Q: The target is a DUF559 domain-containing protein from Alphaproteobacteria.

Target sequence: MSPSAVAPRLISQARRLRRSMTEGEKRLWTELREFRRLYGIHVRKQVPLGPYIADFAIHSARLVLEVDGEHHFTPVGMEKDTRRDKWLEKAGYKVIRFNTGELADGLDGCIERILRELRLMD

Starting minibinder: MSALVRFLWNIADELDREGVSLPEDEEGEKYMRLYDRLFNVVVQLMFEVIEEEEKQDQDQDQDQ

The predicted pose of the binder on its target:
Amino acid sequence: MSPSAVAPRLISQARRLRRSMTEGEKRLWTELREFRRLYGIHVRKQVPLGPYIADFAIHSARLVLEVDGEHHFTPVGMEKDTRRDKWLEKAGYKVIRFNTGELADGLDGCIERILRELRLMD
Amino acid sequence: MSALVRFLWNIADELDREGVSLPEDEEGEKYMRLYDRLFNVVVQLMFEVIEEEEKQDQDQDQDQ
């Protein structure tokens, strides 16, 4: 039997996910990476949570932060989001979702929303 | 939640707290990356146990 390409395919998948970080995700991460210094909160990116990979996760608050792009607007994408949210909630995680417009137009508002969920703002 | 899931959850909590307490120098960042790798392993194991327990619950219902 010739060598299988399964391992290269799995590696390619992981690299594609890291390479697919959108401009909105990059902007959000620039702020989130400071949370350890500012608040003592470790924010992880590209976190495997069962069958899903979360864009960002804050385990201390059981919080998942998702930045969704173009596929979010399809019926298939919306159903997939619902199934993921239910699965994560069963494991004790709450999901906060942002679209690229919110991040482009009002990043400060997105950060305030996250801080409120973390009980760091009113 | 089974005892095993709870145990793995508690380990993930400890790893998260220990990672946050590390110094913000080069040595601390080295260990932070190791704690993150271990955290990911523990969390994945936890989800595997949850999935297995749900599968067993389905088989139990069939036996009745």

A: Every structure and effect on binding here is a computed prediction, presumably reasonable but not measured.

Q: Step 1 is p.Ala12Ile, in the binder's first helix, where Ala12 grazes target His59. How would it fare against the starting design?

A: Likely worse, so the start remains the baseline. Ile12 still only grazes that histidine. Although new contacts appear elsewhere, binder Asp13 and Asp16 lose theirs with target His59, which may explain the decline.

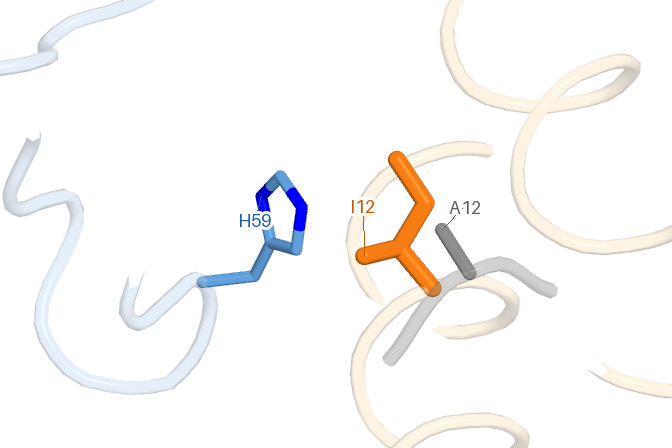
Mutation p.Ala12Ile beside target His59, with the old side chain gray, the new one orange and the target blue. Dashes in these pictures mark polar contacts in a single prediction; a bond that most other predictions lack is treated as absent in the text.

Q: Step 2 is p.Gly19Ile, further along that helix, where Gly19 brushes target Arg36. Does it cost any binding?

A: No, it gains predicted binding and becomes the baseline. Ile19 makes a backbone hydrogen bond to target Arg36 and rests against target His42. Replacing flexible glycine probably adds packing surface and may steady the helix.

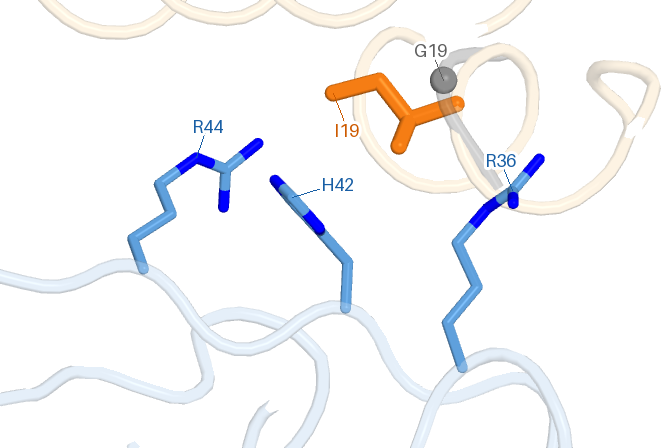
Mutation p.Gly19Ile with target Arg36, His42 and Arg44.

Q: Step 3 combines p.Glu24Gln in the loop with p.Met32Tyr, p.Phe39Arg and p.Ile50Lys in the second helix. The old residues touch, respectively, target Arg37; Arg36 and His42; Arg44 and His59; and Ala91. Would this be a setback?

A: Yes, predicted binding worsens sharply, and the baseline stays. No reliable bound arrangement emerges. Binder Arg39 might repel target Arg44, but no single mutation can be blamed.

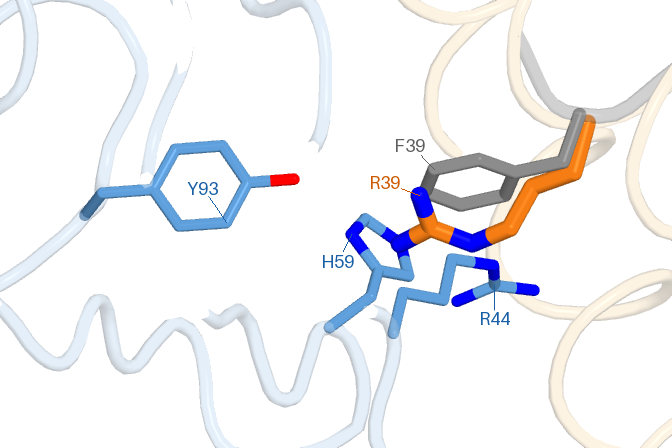
Mutation p.Phe39Arg, overlaid on the earlier pose, with target Arg44, His59 and Tyr93.

Q: Step 4 brings p.Asp13Leu, p.Asp16Glu, p.Phe39Leu and p.Asn40Asp. Binder Asp13 and Asp16 form salt bridges with target Arg62 and Arg44, respectively, and both touch His59; Asp16 also bonds to target Ser60. Binder Phe39 meets target Arg44 and His59, and Asn40 meets target Pro48. What is the net effect?

A: A predicted gain, making this the baseline. Asp40 keeps the proline contact and now pairs with target Arg44, plausibly offsetting the lost salt bridges. Leu13, Glu16 and Leu39 lie against target Ser60, His42 and His59, respectively. Their contributions cannot be separated.

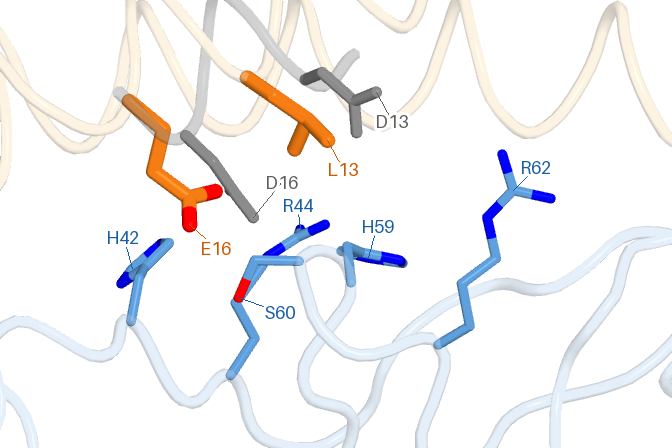
Mutations p.Asp16Glu and p.Asp13Leu with target His42, Arg44, His59, Ser60 and Arg62.

Q: Step 5 joins p.Ala12Ile, p.Leu13Asp and p.Leu39Ile. Ala12 has no lasting contact, Leu13 touches target Ser60, and Leu39 touches target His59. If built, would this beat the baseline?

A: Most likely, yes, and all three carry forward. Ile12 and Ile39 both pack against target His59, Asp13 restores the salt bridge to target Arg62, and binder Trp9 gains contacts with target Ala91 and Tyr93. Since p.Ala12Ile alone fares worse in step 1, it may depend on its neighbors, or the other mutations may outweigh it.

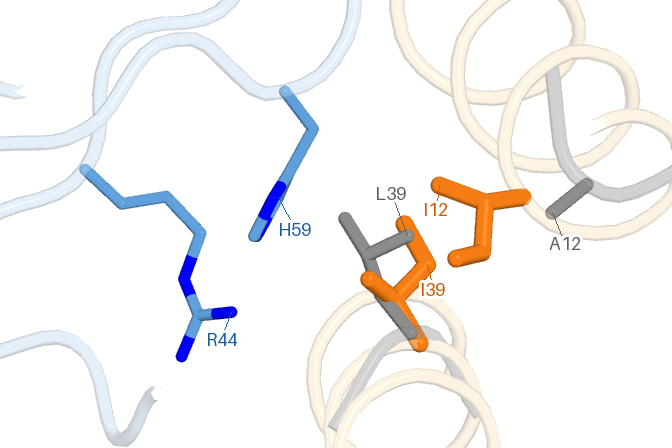
Mutations p.Leu39Ile and p.Ala12Ile with target Arg44 and His59.

Q: Step 6 is p.Glu24Tyr. This loop glutamate forms a salt bridge with target Arg36 and leans on Arg37. Does the association become less stable?

A: No, predicted stability is about the same, so the baseline stays. Tyr24 lies against both arginines, and its ring may compensate for the lost charge pairing.

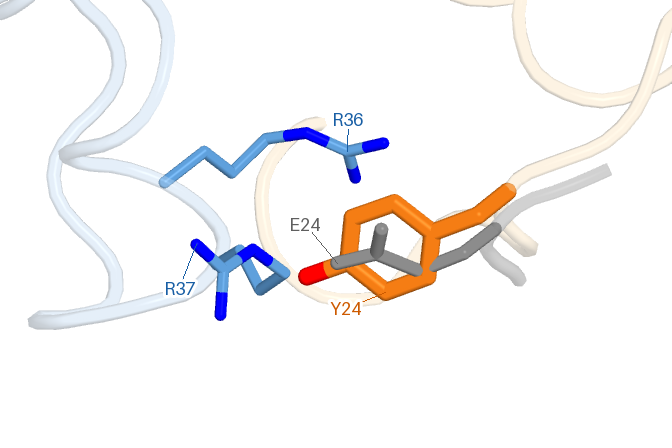
Mutation p.Glu24Tyr with target Arg36 and Arg37.

Q: Step 7 is p.Arg33Asn, at a second-helix position with no persistent target contact. How would it compare?

A: Likely on par with the baseline, which is retained. Asn33 finds no steady partner either, suggesting that this position contributes little.

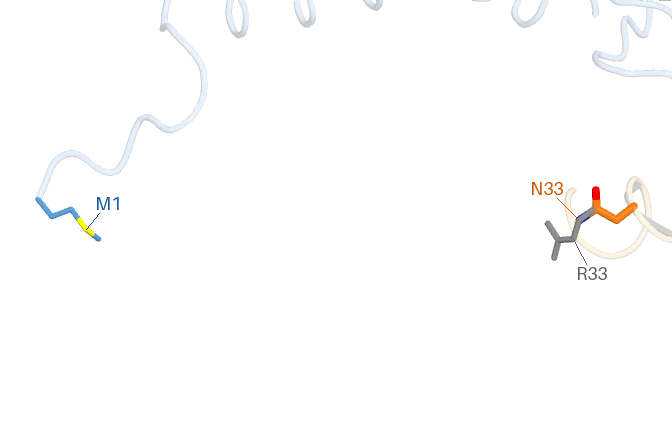
Mutation p.Arg33Asn with target Met1.

Q: Step 8 combines p.Met1Ser, p.Arg33Ala and p.Phe47Tyr. Binder Met1 skims target Lys90, Ala91 and Gly92, Arg33 has no steady partner, and Phe47 nestles among target Leu49, Gly50, Trp87, Ala91 and Tyr93. Is any binding lost?

A: No, predicted binding holds, and the baseline stays. Ser1 and Ala33 make no lasting contact. Tyr47 touches target Gly50, Pro51 and Trp87, while binder Ile50 also reaches that tryptophan, perhaps an even exchange of packing.

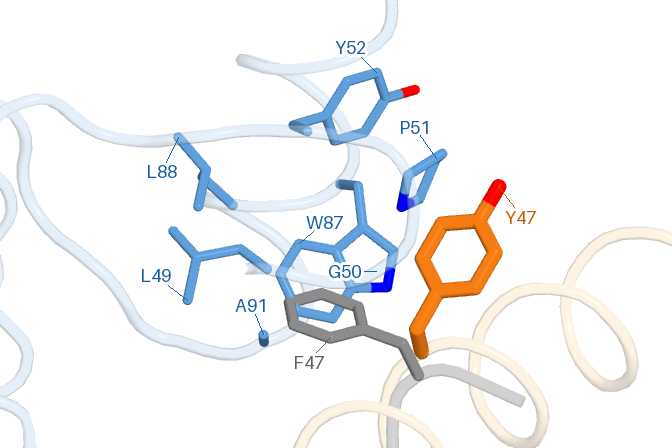
Mutation p.Phe47Tyr with target Leu49, Gly50, Pro51, Trp87 and Ala91.

Q: Step 9 puts p.Asp36Tyr, p.Ile39Val, p.Gln44Ser and p.Glu51Phe in the second helix. Asp36 hydrogen-bonds to target His42 and pairs with target Arg44; the others touch target His59, Gly50 and Trp87, respectively. Would this move the binder backward?

A: No, the prediction is more like standing still, and none is kept. Tyr36 retains both partners without the salt bridge, Val39 keeps its histidine contact, and Ser44 disengages. Phe51 meets target Pro51 and Trp87, so added packing may balance the losses.

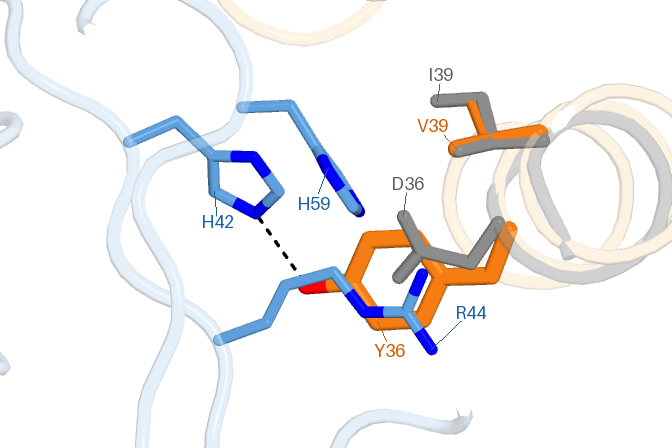
Mutations p.Asp36Tyr and p.Ile39Val with target His42, Arg44 and His59, the old binder overlaid on the new pose.

Q: Step 10 is p.Gln44Met alone. Binder Gln44 hydrogen-bonds to the backbone of target Gly50. What is the net effect on binding?

A: None is predicted, so the baseline stands. Met44 loses that contact, suggesting the bond is dispensable, perhaps because water can replace it.

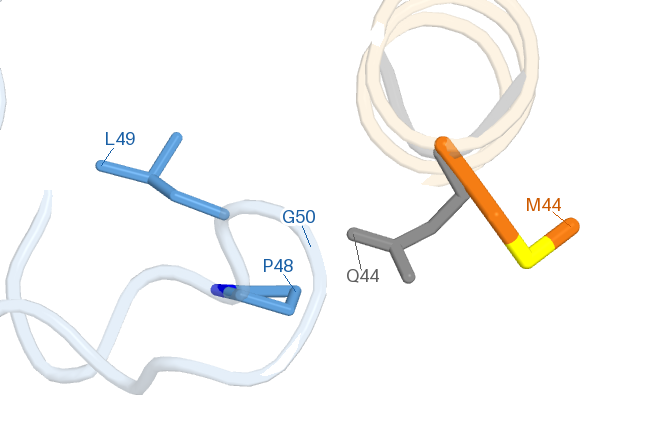
Mutation p.Gln44Met with target Pro48, Leu49 and Gly50.

Q: Step 11 combines p.Glu16Tyr, p.Ile19Arg, p.Leu22Ile and p.Asp36Pro. Glu16 touches target His42, His59 and Ser60. Ile19 and Leu22 make backbone hydrogen bonds to target Arg36, and binder Asp36 holds target His42 and Arg44. Would this variant outdo the baseline?

A: Probably not; it is predicted to fall far short and is dropped. Its placement on the target is uncertain. Proline may disrupt the second helix while removing a salt bridge, though the other mutations could also contribute.

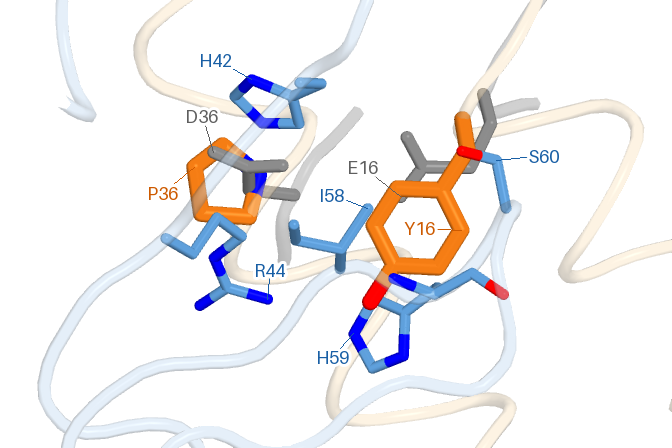
Mutations p.Glu16Tyr and p.Asp36Pro, overlaid on the earlier pose, with target His42, Arg44, His59 and Ser60.

Q: Step 12 is p.Asp13Trp, replacing the partner of target Arg62. Does it destabilize the association?

A: Yes, the modelled association is less stable, so Asp13 stays. Trp13 rests on target Ser60, the salt bridge disappears, and binder Trp9 loses its hydrogen bond to target Ala91. Aromatic bulk seems a poor substitute for the acid here.

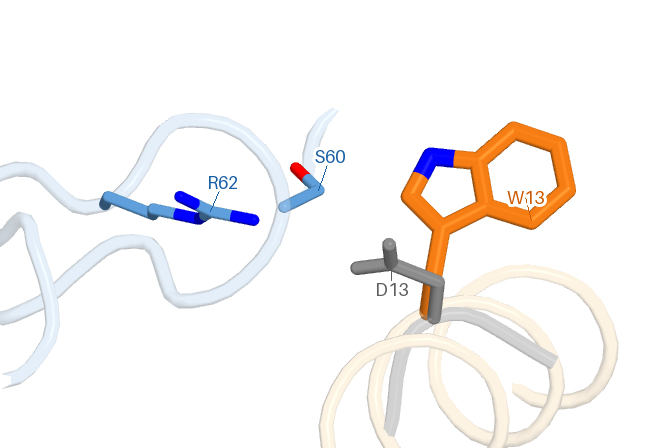
Mutation p.Asp13Trp with target Ser60 and Arg62.

Q: Step 13 brings p.Glu16Phe, p.Leu22Val, p.Ile39Gln and p.Met46Ile. The old residues contact, respectively, target His42, His59 and Ser60; Arg36; His59; and, faintly, Ala91 and Tyr93. How would the binder fare?

A: Likely far worse than the baseline, which stays. There is no trustworthy complex to inspect. Phe16 might crowd the target histidines, or polar Gln39 might weaken the packing, but neither is tested alone.

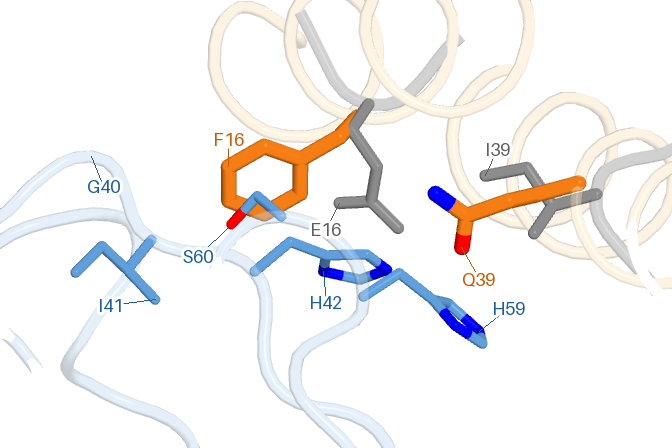
Mutations p.Glu16Phe and p.Ile39Gln, overlaid on the earlier pose, with target His42, His59 and Ser60.

Q: Step 14 combines p.Asp13Tyr, p.Lys30Phe, p.Gln44Met and p.Met46Phe. Asp13 pairs with target Arg62, Lys30 has no regular partner, Gln44 bonds to target Gly50, and Met46 brushes target Ala91 and Tyr93. Is there a cost?

A: Yes, predicted binding weakens, and the baseline stays. Tyr13 meets target Ser60 and Phe46 meets target Ala91, while Phe30 and Met44 make no stable contact. The salt bridge and the hydrogen bond from binder Trp9 vanish as in step 12, making position 13 the likeliest cause.

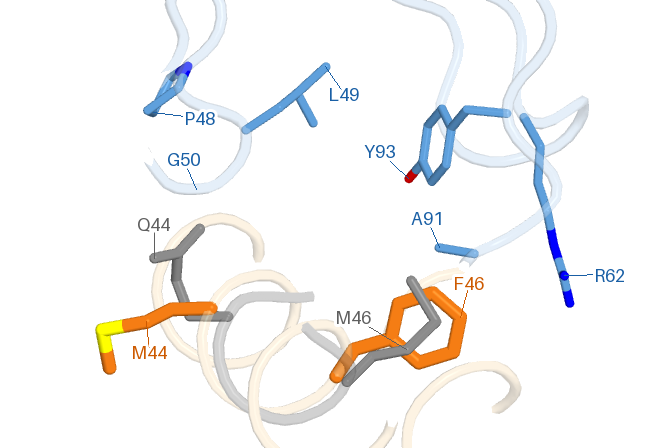
Mutations p.Met46Phe and p.Gln44Met with target Gly50, Arg62, Ala91 and Tyr93.

Q: Step 15 joins p.Ile12Arg, p.Ile19Gly and p.Glu54Phe. Ile12 touches target His59, Ile19 engages target Arg36 and His42, and Glu54 forms a salt bridge with target Lys90. Would this lose ground?

A: Yes, predicted binding worsens greatly, so none is kept. Arg12 keeps the histidine contact and hydrogen-bonds to target Tyr93, but brings positive charge near target Arg62. Gly19 gives up the contacts from step 2, and Phe54 touches target Lys86 and Lys90 without charge pairing. These costs may add up.

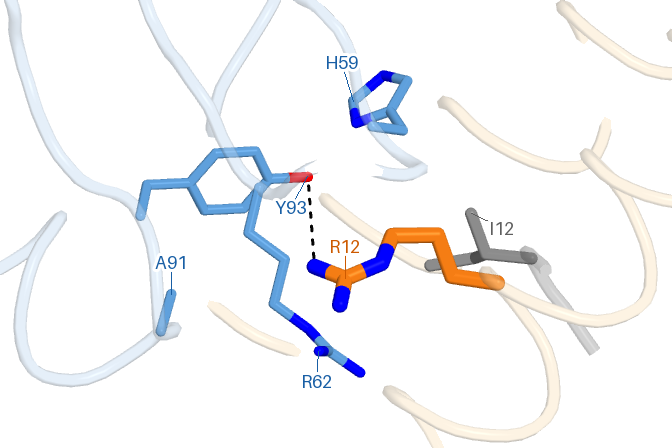
Mutation p.Ile12Arg with target His59, Arg62, Ala91 and Tyr93.

Q: Step 16 combines p.Asn10Ser, p.Glu16Ile, p.Ser21Ala and p.Lys30Arg. Only Glu16 has steady contacts, with target His42, His59 and Ser60. What is the net result?

A: A large predicted loss, leaving the baseline in place. No dependable binding arrangement appears. As in steps 11 and 13, losing the acid at position 16 is a plausible cause, though never isolated.

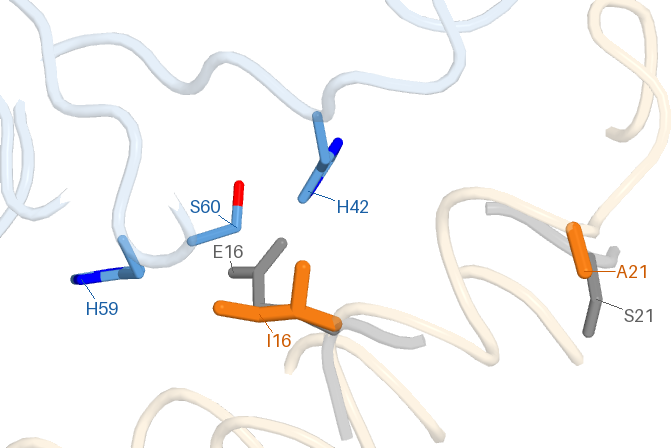
Mutations p.Glu16Ile and p.Ser21Ala, overlaid on the earlier pose, with target His42, His59 and Ser60.

Q: Which design comes out best overall?

A: The one from step 5, predicted to bind far better than the start. It carries p.Ala12Ile, p.Asp16Glu, p.Gly19Ile, p.Phe39Ile and p.Asn40Asp.

Final sequence: MSALVRFLWNIIDELEREIVSLPEDEEGEKYMRLYDRLIDVVVQLMFEVIEEEEKQDQDQDQDQ

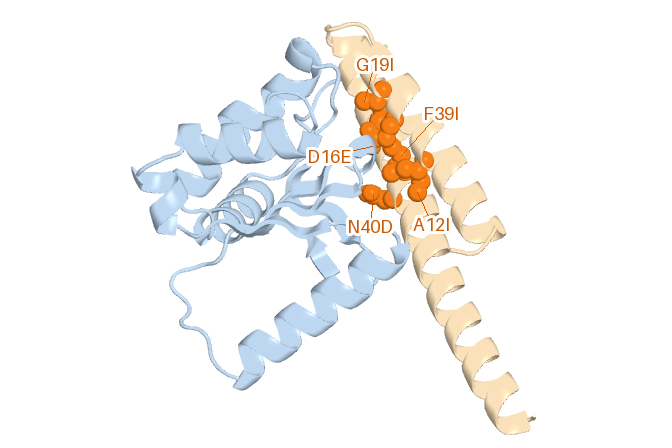
The final complex, with the target pale blue, the binder pale orange and side chains that differ from the start as orange spheres.

Q: What does this target want from a binder?

A: The predictions favor acids facing its positive charges: binder Asp13 at target Arg62, Asp36 and Asp40 at target Arg44, and Glu54 at target Lys90. They also favor an acid at binder position 16, near the target histidines.

Nonpolar packing supplies much of the rest, with binder Ile19 on target His42, and Ile12 and an aliphatic residue at 39 on target His59. Aromatic binder residues cover broad patches: Trp9 around target Arg62 and Tyr93, and Phe47 around target Leu49 and Trp87.

Binder positions 24, 33 and 44 tolerate the single mutations tried. The predictions disfavor a bulky aromatic at 13 and, on evidence from combined mutations only, hydrophobic residues at 16, arginine at 12, polar residues at 39 and proline at 36.